# Side-chain substitutions in a nanobody directed at a minor tail protein

The target, a minor tail protein or one domain of it, has the sequence: MDEVFTPLDDLRTPLEITNRMQWVLHYLRKATYVINELRDDFVEKKNAYLKASKTFQISIAGQGSREDRENRAQIEHWELYEAMTVAEKALQFAREKKSDLEAELSAIQSETKLVIAEQQLAGRIGA

The starting nanobody, numbered sequentially like the target rather than by an antibody scheme, is: DVQLQASGGGSVQAGGSLRLSCVASQNDMDDYVMGWYRQVPGSQRERVALIFRRYISYAGSVEGRFTISRDNAKNSIYLQMNNLKPEDSAVYYCRAEGGGSYWGQGTQVTVSS

Modelled complex:
Amino acid sequence: MDEVFTPLDDLRTPLEITNRMQWVLHYLRKATYVINELRDDFVEKKNAYLKASKTFQISIAGQGSREDRENRAQIEHWELYEAMTVAEKALQFAREKKSDLEAELSAIQSETKLVIAEQQLAGRIGA
Amino acid sequence: DVQLQASGGGSVQAGGSLRLSCVASQNDMDDYVMGWYRQVPGSQRERVALIFRRYISYAGSVEGRFTISRDNAKNSIYLQMNNLKPEDSAVYYCRAEGGGSYWGQGTQVTVSS
């Protein structure tokens, strides 16, 4: 059984690599702007929740334990708490996508070295 | 390099509805943070709503009354504004954030008491 294809059947062409690299770099640049906007949104939601929660906790100072008051504040302002956590998930998603693109860029750089090496070998044999 | 065209403003009575539209020049709008902002004379622009992929965020003052949506086939976002109040009167702008910060021209919304 022949499980081995020629190495050139598995490699992308230089044009395909270049096009993919340009695509990745384009989206890496976009990711910075997207992350900044989502970070601002998350901070806004976090501050809204913290302000409402702490205001409520002051109004019930001396009632129950600190943990009890924190739990009551979170329940009282559940919609703000949820808005904060959903905003954080959106921000985390954008950061993960940027990290995936950075990993792909690294992989493309390694693929470029392999394609150059295979073309140099093919040139010695075929040329 | 994203160009945005906003429309749909107008005058309505309190409690009324309007739908704003914003058409983008690019077809990759899922990869932008898109949003609506508003400005009253003498004040800074305030974010009303944003959309990024499936994530949607509203300002507290419009939560439950306004709905942002996206139609990728038309390269458009919308703001459905229901139960309008006089304090919603402003110039509304659409925005795209990604690779730069891009703004549409304003569209006036006026809500009479």
């Amino acid at each position: 059984m022949d499980e081995v294809f020629t190495p050139l059947d598995d490699l992308r062409t230089p044009l395909e690599i270049t096009n993919r690299m340009q695509w990745v770099l384009h989206y890496l640049r976009k990711a910075t702007y997207v992350i900044n906007e989502l970070r601002d949104d998350f901070v806004e939601k976090k501050n809204a929740y913290l302000k409402a929660s702490k205001t409520f906790q002051i109004s019930i100072a001396g009632q129950g334990s600190r943990e009890d008051r924190e739990n009551r504040a979170q329940i009282e302002h559940w919609e703000l708490y949820e808005a904060m956590t959903v905003a954080e998930k959106a921000l985390q998603f954008a950061r993960e996508k940027k990290s995936d693109l950075e990993a792909e860029l690294s992989a493309i750089q390694s693929e470029t070295k392999l394609v150059i090496a295979e073309q140099q070998l093919a040139g010695r044999i075929g040329a | 390099d994203v160009q945005l065209q906003a429309s749909g403003g107008g005058s309505v009575q309190a409690g009324g509805s309007l739908r704003l539209s914003c058409v983008a020049s690019q077809n990759d709008m899922d990869d932008y943070v898109m949003g609506w902002y508003r400005q009253v004379p003498g004040s800074q622009r305030e974010r009303v709503a944003l959309i990024f992929r499936r994530y949607i965020s509203y300002a507290g003052s419009v939560e439950g009354r306004f709905t942002i949506s996206r139609d990728n086939a038309k390269n458009s976002i919308y703001l459905q504004m229901n139960n309008l109040k006089p304090e919603d009167s402003a110039v509304y702008y659409c925005r795209a954030e990604g690779g730069g910060s891009y703004w549409g021209q304003g569209t006036q919304v006026t809500v009479s008491s």

All structures and outcomes described here are computed, and none has been confirmed by experiment.

## The three binding loops

The first round applies p.Asp31Gly/p.Tyr55Asp to the starting design. In CDR1, Asp31 packs against and hydrogen-bonds to target Tyr27. In CDR2, Tyr55 lies on target Leu38, Asp41, Val86, Ala87 and Ala90 and hydrogen-bonds to Asp41. As a result of these substitutions, much predicted affinity is lost, and no reliable pose emerges. An aspartate at 55 would put negative charge beside target Asp41 and uncover a largely nonpolar patch, although the glycine may also contribute.

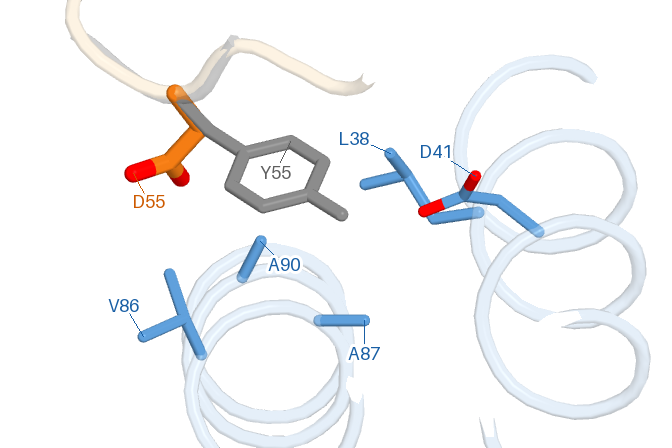
The p.Tyr55Asp variant is laid onto the earlier pose, with the old side chain gray, the new one orange, and target Leu38, Asp41, Val86, Ala87 and Ala90 blue. The close-ups each come from a single predicted structure, whose polar contacts are dashed; some don't hold up in repeat predictions, and the text doesn't count them.

Next, p.Gly98Trp alters a CDR3 glycine that only grazes target Lys30 and Tyr33. The substitution is expected to weaken binding greatly, and the complex cannot be modelled with confidence. The indole may be too bulky here, or the loop may need the flexibility of glycine.

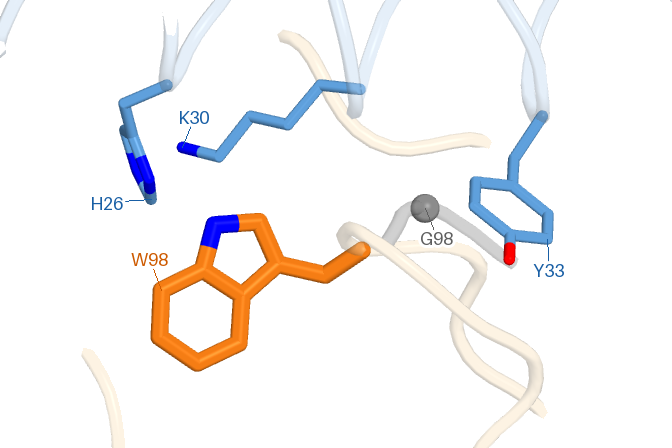
The p.Gly98Trp substitution is shown with target His26, Lys30 and Tyr33.

The adjacent Gly99, which also brushes target Lys30 and Tyr33, is the site of p.Gly99Asp. With this variant, binding is expected to decrease relative to the current lead, still the starting design. The aspartate makes the same faint contacts, which leave the decline unexplained.

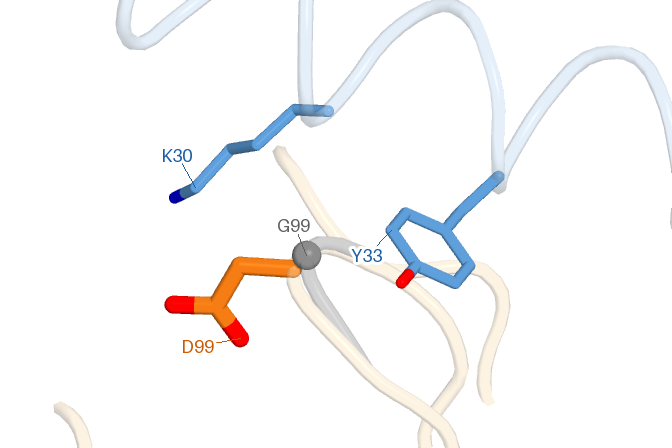
The p.Gly99Asp substitution is shown with target Lys30 and Tyr33.

## Around target Val34 and Glu37

In p.Val33Glu, the residue replaced is a CDR1 valine that rests on target Val34, Glu37 and Leu38. Predicted binding after the change is sharply reduced, and no dependable pose is found. A carboxylate here would probably be partly buried among nonpolar side chains and repelled by target Glu37.

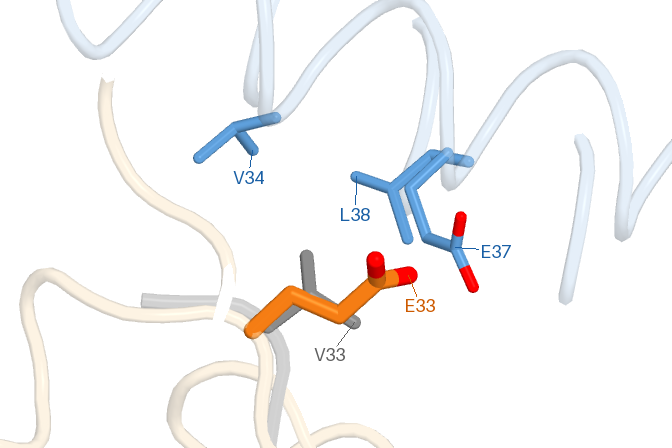
The p.Val33Glu variant is laid onto the earlier pose beside target Val34, Glu37 and Leu38.

The following round makes p.Glu97Asn in CDR3, where the glutamate packs against target Tyr33 and lies near the like charge of target Glu37. The prediction flags a gain in affinity, and the variant becomes the current lead. Asn97 keeps the contact with Tyr33 and hydrogen-bonds to Glu37. The neutral amide presumably helps by removing repulsion while offering a donor to the target's carboxylate.

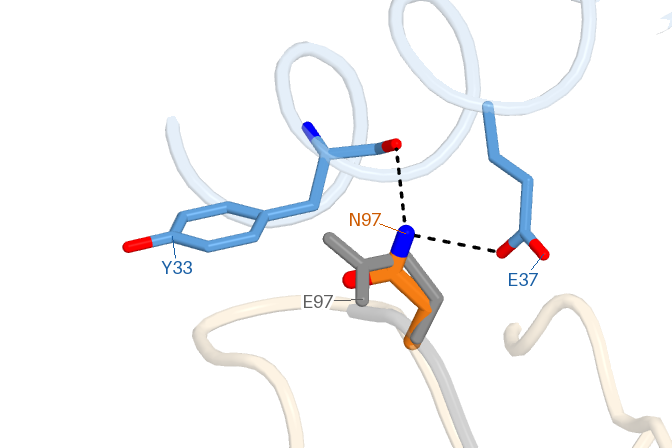
The p.Glu97Asn substitution is shown with target Tyr33 and Glu37.

## The hydrophobic patch at target Phe93

All three loops change in p.Tyr32Ser/p.Phe52Tyr/p.Gly99Asp. Beforehand, Tyr32 leans on target Lys30, Phe52 covers target Val34, Leu38 and Phe93, and Gly99 skims target Arg29, Lys30 and Tyr33. As a result of the combination, predicted affinity is gained, and all three substitutions are carried forward. Ser32 hydrogen-bonds to Lys30, Tyr52 extends its packing to target Ala94, and Asp99 lightly touches target His26, Lys30 and Tyr33. Fuller coverage of the nonpolar patch is a plausible cause, but no substitution can be credited separately. Asp99 was unfavorable alone in the starting design, so it may simply be tolerated here.

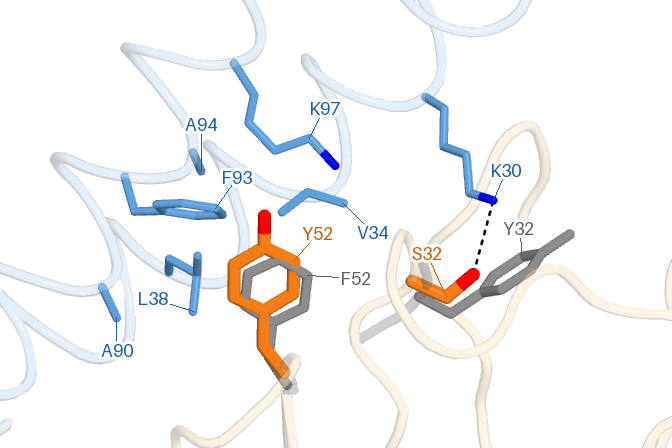
The p.Phe52Tyr and p.Tyr32Ser substitutions are shown with target residues including Lys30, Val34, Leu38, Phe93 and Ala94.

The pair p.Val33Ala/p.Tyr52Trp then alters two residues that share a surface: Val33 contacts target Val34, Glu37 and Leu38, while Tyr52 contacts target Val34, Leu38, Phe93 and Ala94. The pair is expected to improve binding, and this variant becomes the current lead. Ala33 only grazes Val34, whereas Trp52 retains all the partners of the tyrosine. Elsewhere, binder Asp28 gains a salt bridge and binder Asp30 a backbone hydrogen bond, both with target Lys30, and binder Arg53 packs against target Lys97. The smaller residue at 33 may make room for the larger ring at 52, although this round cannot separate their effects.

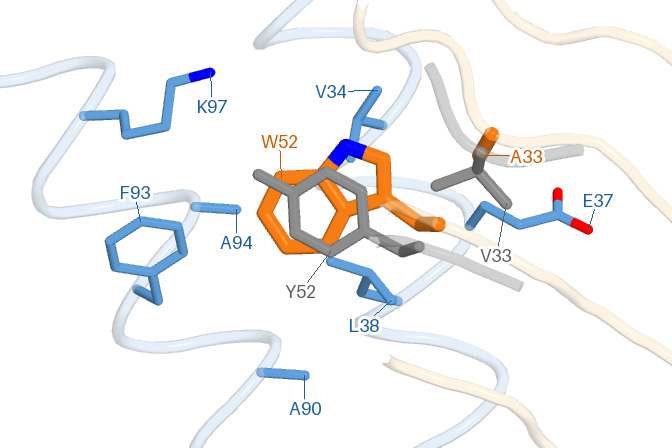
The p.Tyr52Trp and p.Val33Ala substitutions are shown with target residues including Val34, Glu37, Leu38, Phe93 and Ala94.

With p.Trp52Phe, the indole lying across target Val34, Leu38, Phe93 and Ala94 gives way to the original phenyl ring. Binding is expected to fall below that of the current lead. Phe52 does not reach Ala94, and binder Arg53 loses its packing against target Lys97. This isolated change suggests that the larger ring fills the patch better, at least alongside Ala33.

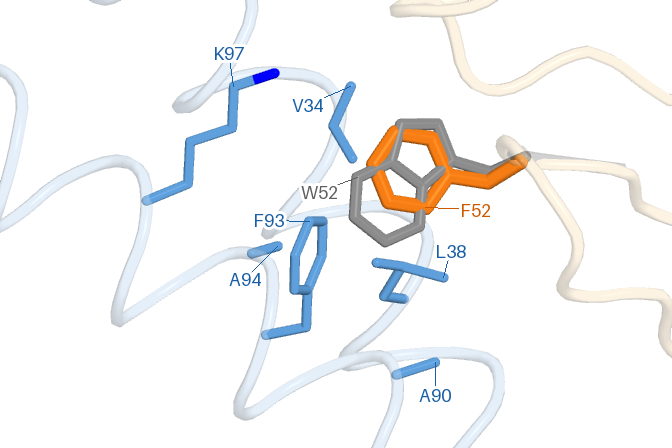
The p.Trp52Phe substitution is shown with target Val34, Leu38, Ala90, Phe93, Ala94 and Lys97.

## Contacts with target Tyr27, Tyr33 and Asp41

The next round introduces p.Asp30Glu/p.Asn97His. In the current lead, Asp30 of CDR1 hydrogen-bonds to target Tyr27 and makes a backbone hydrogen bond with target Lys30, while Asn97 packs against target Tyr33. Binding after these substitutions is predicted to be much reduced. The pose shifts: Glu30 has no stable partner, and His97 hydrogen-bonds to target Trp78 and Glu82 and packs against the former. Binder Asp31 loses a salt bridge to target Lys97, and binder Arg47 and Arg53 lose their packing on target Asp41 and Lys97, respectively. Either larger side chain might disturb the original fit, and the new contacts evidently do not compensate.

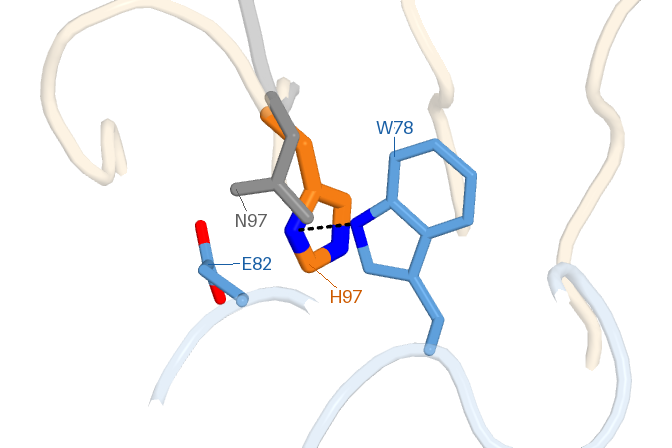
The p.Asn97His substitution is shown near target Trp78 and Glu82, with the old binder laid onto the new pose.

In p.Asp30Gly/p.Tyr55Glu/p.Tyr58His, the residues replaced are Asp30, bonded to target Tyr27 and Lys30; Tyr55, seated on target Leu38, Asp41, Val86, Ala87 and Ala90; and Tyr58 of CDR2, which has a backbone hydrogen bond with target Lys45. The prediction flags a large loss of affinity. The nanobody adopts a different pose, with Glu55 against target Asn71, Arg72 and Ile75 and near the like charge of target Asp68, while Gly30 and His58 make no lasting contact. An acid at 55 again seems ill suited to the original site, though it is not tested alone.

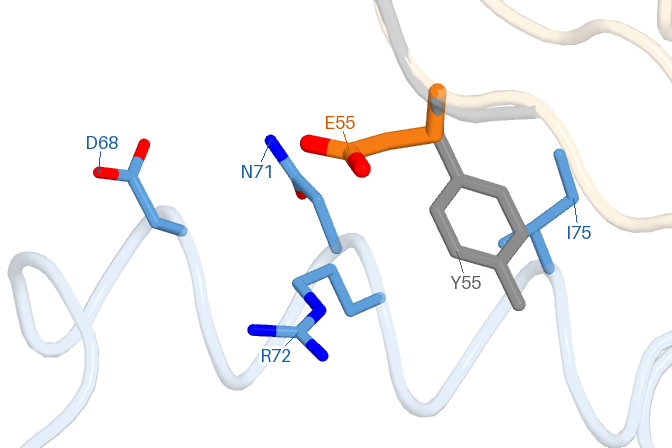
The p.Tyr55Glu substitution is shown near target Asp68, Asn71, Arg72 and Ile75, with the old binder laid onto the new pose.

Both CDR3 residues replaced in p.Asn97Asp/p.Ser101Ala pack against target Tyr33. As a result of the pair, predicted affinity drops steeply. In the different pose that follows, Asp97 packs against and hydrogen-bonds to target Trp78 but sits near the like charge of target Glu82, which Ala101 just touches. In the original pose, aspartate would restore negative charge near target Glu37. That reading agrees with the earlier comparison of glutamate and asparagine, but the loss of the serine hydroxyl may matter too.

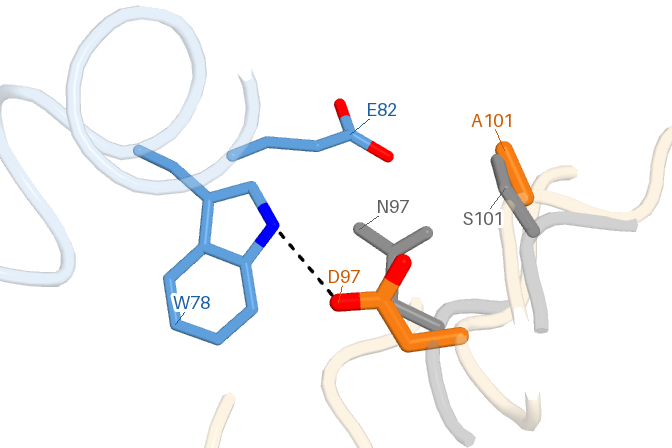
The p.Asn97Asp and p.Ser101Ala substitutions are shown near target Trp78 and Glu82, with the old binder laid onto the new pose.

## The CDR2 face

The p.Trp52Phe/p.Arg53Lys round changes Trp52, on target Val34, Leu38, Phe93 and Ala94, together with Arg53, which packs against target Phe93 and Lys97 despite sharing the latter's charge. The combination is expected to weaken binding. Phe52 again misses Ala94, and Lys53 retains only Phe93. Binder Ala33 and Asp99 gain packing on target Glu37 and His26, respectively, but binder Asp30 loses its backbone bond with target Lys30, and binder Asp31 its salt bridge to target Lys97. Since Phe52 is already unfavorable alone, the lysine need not be responsible.

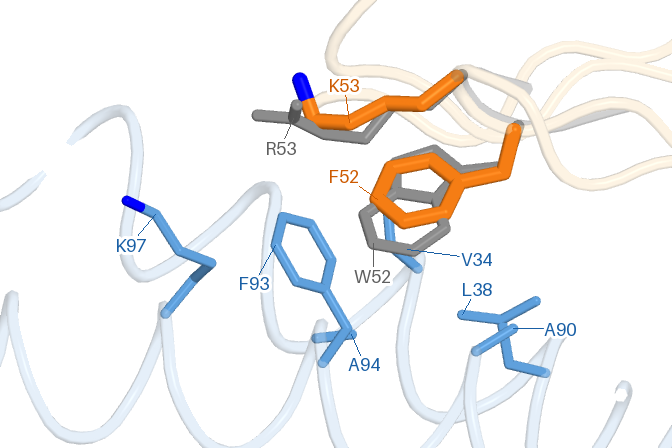
The p.Trp52Phe and p.Arg53Lys substitutions are shown with target residues including Val34, Leu38, Phe93, Ala94 and Lys97.

Two hydroxyl-bearing residues are exchanged in p.Tyr55Phe/p.Ser57Glu. Tyr55 hydrogen-bonds to target Asp41 from its nonpolar seat, and Ser57 hydrogen-bonds to target Asp41 and Lys45. Binding of this variant is expected to fall far below that of the current lead, and no trustworthy pose is obtained. Although the ring at 55 survives, both hydroxyls are gone and a new carboxylate would face Asp41. Either feature could account for the result.

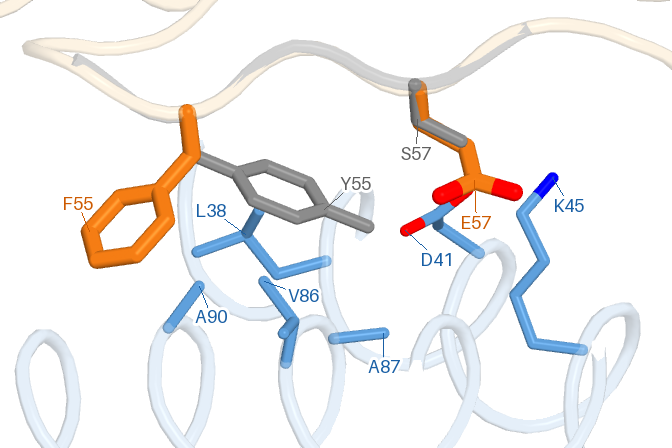
The p.Tyr55Phe/p.Ser57Glu variant is laid onto the earlier pose beside target Leu38, Asp41, Lys45, Val86, Ala87 and Ala90.

The substitutions p.Asp30Glu/p.Ser32Lys/p.Tyr55Leu affect Asp30, bonded to target Tyr27 and Lys30; Ser32, now only lightly touching target Lys30; and Tyr55, on the patch around target Leu38 and Asp41. Predicted binding after these changes is greatly reduced. The nanobody docks differently, with Leu55 on target Asn71, Arg72 and Ile75 and neither Glu30 nor Lys32 steadily engaged. Leucine is nonpolar but cannot donate a hydrogen bond to Asp41, which may be part of the cause, alongside the changes in CDR1.

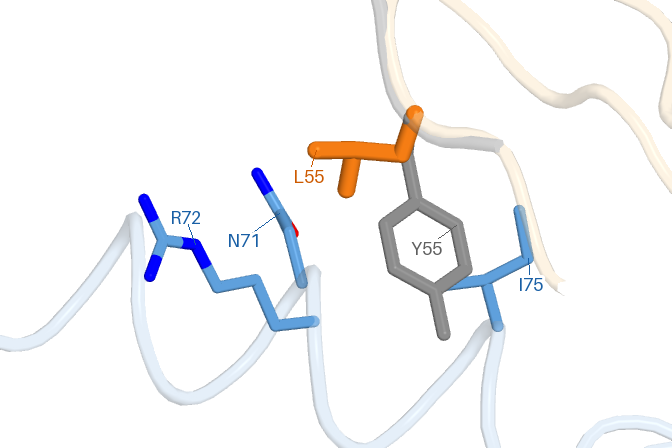
The p.Tyr55Leu substitution is shown near target Asn71, Arg72 and Ile75, with the old binder laid onto the new pose.

A single substitution, p.Tyr58Gln, replaces the residue that makes a backbone hydrogen bond with target Lys45. The prediction flags little or no change in affinity, and the current lead is retained. Gln58 preserves the bond, as would be expected if the main chain provides the contact and the side chain matters little.

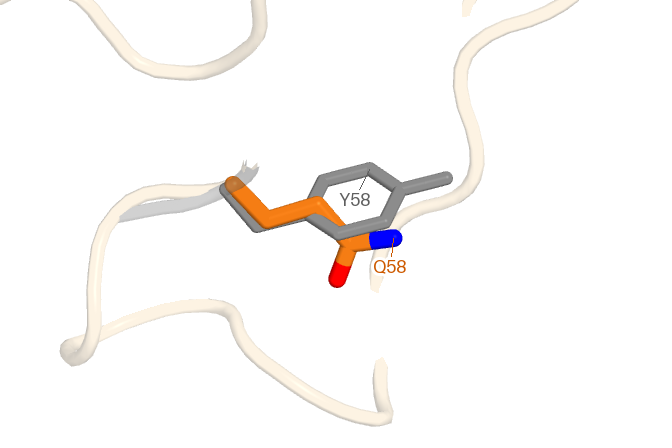
The p.Tyr58Gln substitution is shown, with no target residue close enough to be drawn.

## CDR1 and the flanking contacts

In p.Ser32Arg, the serine that grazes target Lys30 becomes a long, basic residue. As a result, predicted affinity is lost. Arg32 brings positive charge close to Lys30. Although binder Ala33 gains packing on target Glu37, binder Asp30 loses its backbone bond with Lys30, Asp31 its salt bridge to target Lys97, and Arg53 its packing on target Phe93. Repulsion from Lys30 probably unsettles the loop and its neighbors.

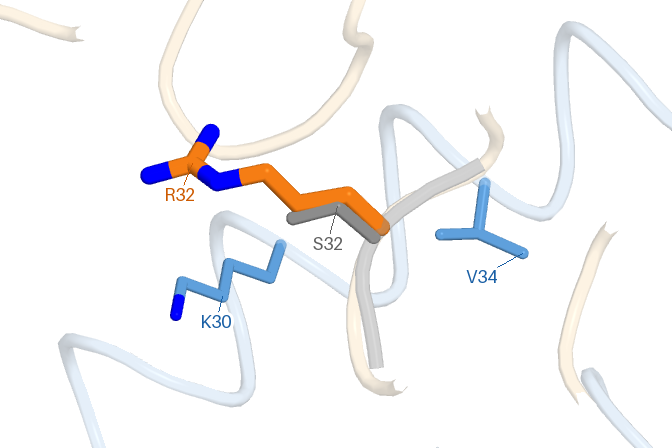
The p.Ser32Arg substitution is shown with target Lys30 and Val34.

The p.Asp30Ile/p.Leu50Asn/p.Tyr58Val round replaces Asp30, bonded to target Tyr27 and Lys30; Leu50 of CDR2, packed against target Glu37 and Asp41; and Tyr58, linked through a backbone bond to target Lys45. These substitutions are expected to weaken binding severely, and the modelled pose is unreliable. Isoleucine lacks the hydrogen-bonding side chain of aspartate, and asparagine offers less nonpolar surface than leucine. Both are plausible causes, and the tolerance of glutamine at 58 does not rule out an effect of valine.

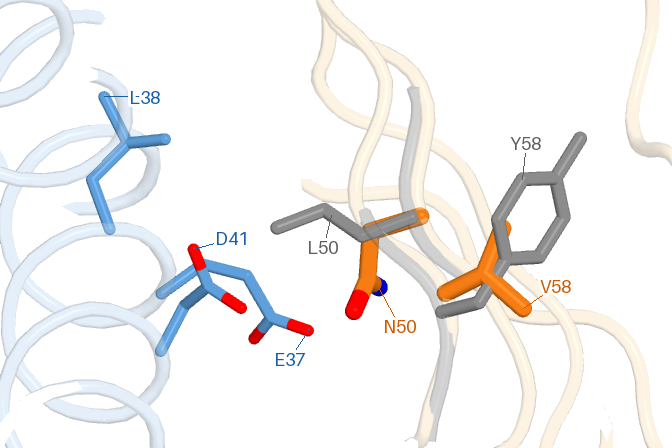
The p.Leu50Asn and p.Tyr58Val substitutions are shown with target Glu37, Leu38 and Asp41, with the variant laid onto the earlier pose.

Three CDR1 aspartates change in p.Asp28His/p.Asp30Ala/p.Asp31Tyr. Asp28 forms a salt bridge with target Lys30, Asp30 bonds to target Tyr27 and Lys30, and Asp31 forms a salt bridge with target Lys97. Binding is expected to decrease greatly relative to the current lead. The pose changes, and none of the new residues holds a steady contact. The loop's negative charge probably helps to position it against the target's lysines, though the share of each aspartate is unresolved.

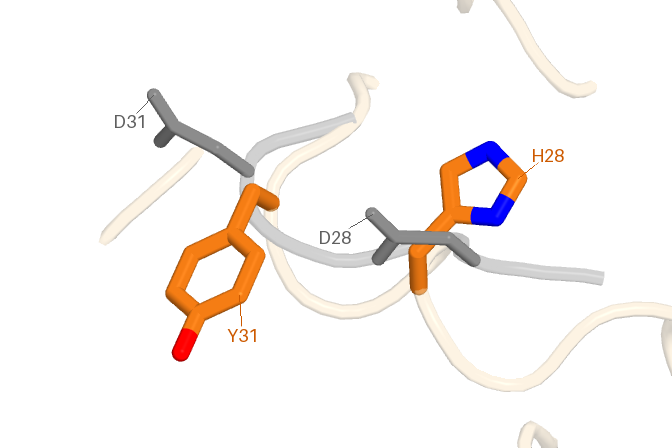
The p.Asp31Tyr and p.Asp28His substitutions are shown with the old binder laid onto the new pose and no target residue close enough to be drawn.

## Requirements of the interface

The best design overall arises in the seventh round and carries p.Tyr32Ser/p.Val33Ala/p.Phe52Trp/p.Glu97Asn/p.Gly99Asp. It is predicted to bind far better than the starting nanobody, with a confidently modelled interface.

Its sequence is: DVQLQASGGGSVQAGGSLRLSCVASQNDMDDSAMGWYRQVPGSQRERVALIWRRYISYAGSVEGRFTISRDNAKNSIYLQMNNLKPEDSAVYYCRANGDGSYWGQGTQVTVSS

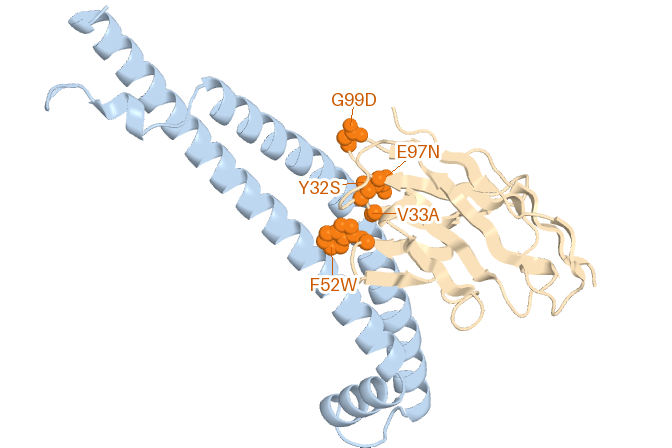
The final complex is shown with the target pale blue, the binder pale orange, and the side chains that differ from the start as orange spheres.

The predictions favor a binder that matches the nonpolar, acidic and basic regions of this helical surface. On the nonpolar region, they favor tryptophan at binder position 52, spanning target Val34, Leu38, Phe93 and Ala94, with Ala33 nearby and Arg53 against target Phe93 and Lys97. They also favor keeping Tyr55, which combines packing with a hydrogen bond to target Asp41. Every variant lacking it is predicted to bind far worse, although each carries other substitutions.

The acidic region, target Glu37, Asp41 and Glu44, is met by positive charges and hydrogen-bond donors. Framework Arg47 forms salt bridges with these residues, and Arg95 of CDR3 and framework Tyr37 engage Glu37; none of these three is varied, so their role is inferred from the structure. Leu50 adds packing, and Ser57 bonds to Asp41 and Lys45. At binder position 97, neutral asparagine is favored. Its hydrogen bond to Glu37 does not persist in the final model, which points to relief of repulsion as the lasting benefit. The basic region, target Lys30 and Lys97, is best matched by the aspartates at binder positions 28, 30 and 31, while position 58 accepts glutamine as well as tyrosine.

The predictions disfavor acidic residues at binder positions 33 and 97, and probably at 55 and 57, all of which lie near target carboxylates. They likewise disfavor arginine at 32 beside target Lys30, the smaller phenyl ring at 52, and tryptophan in place of Gly98.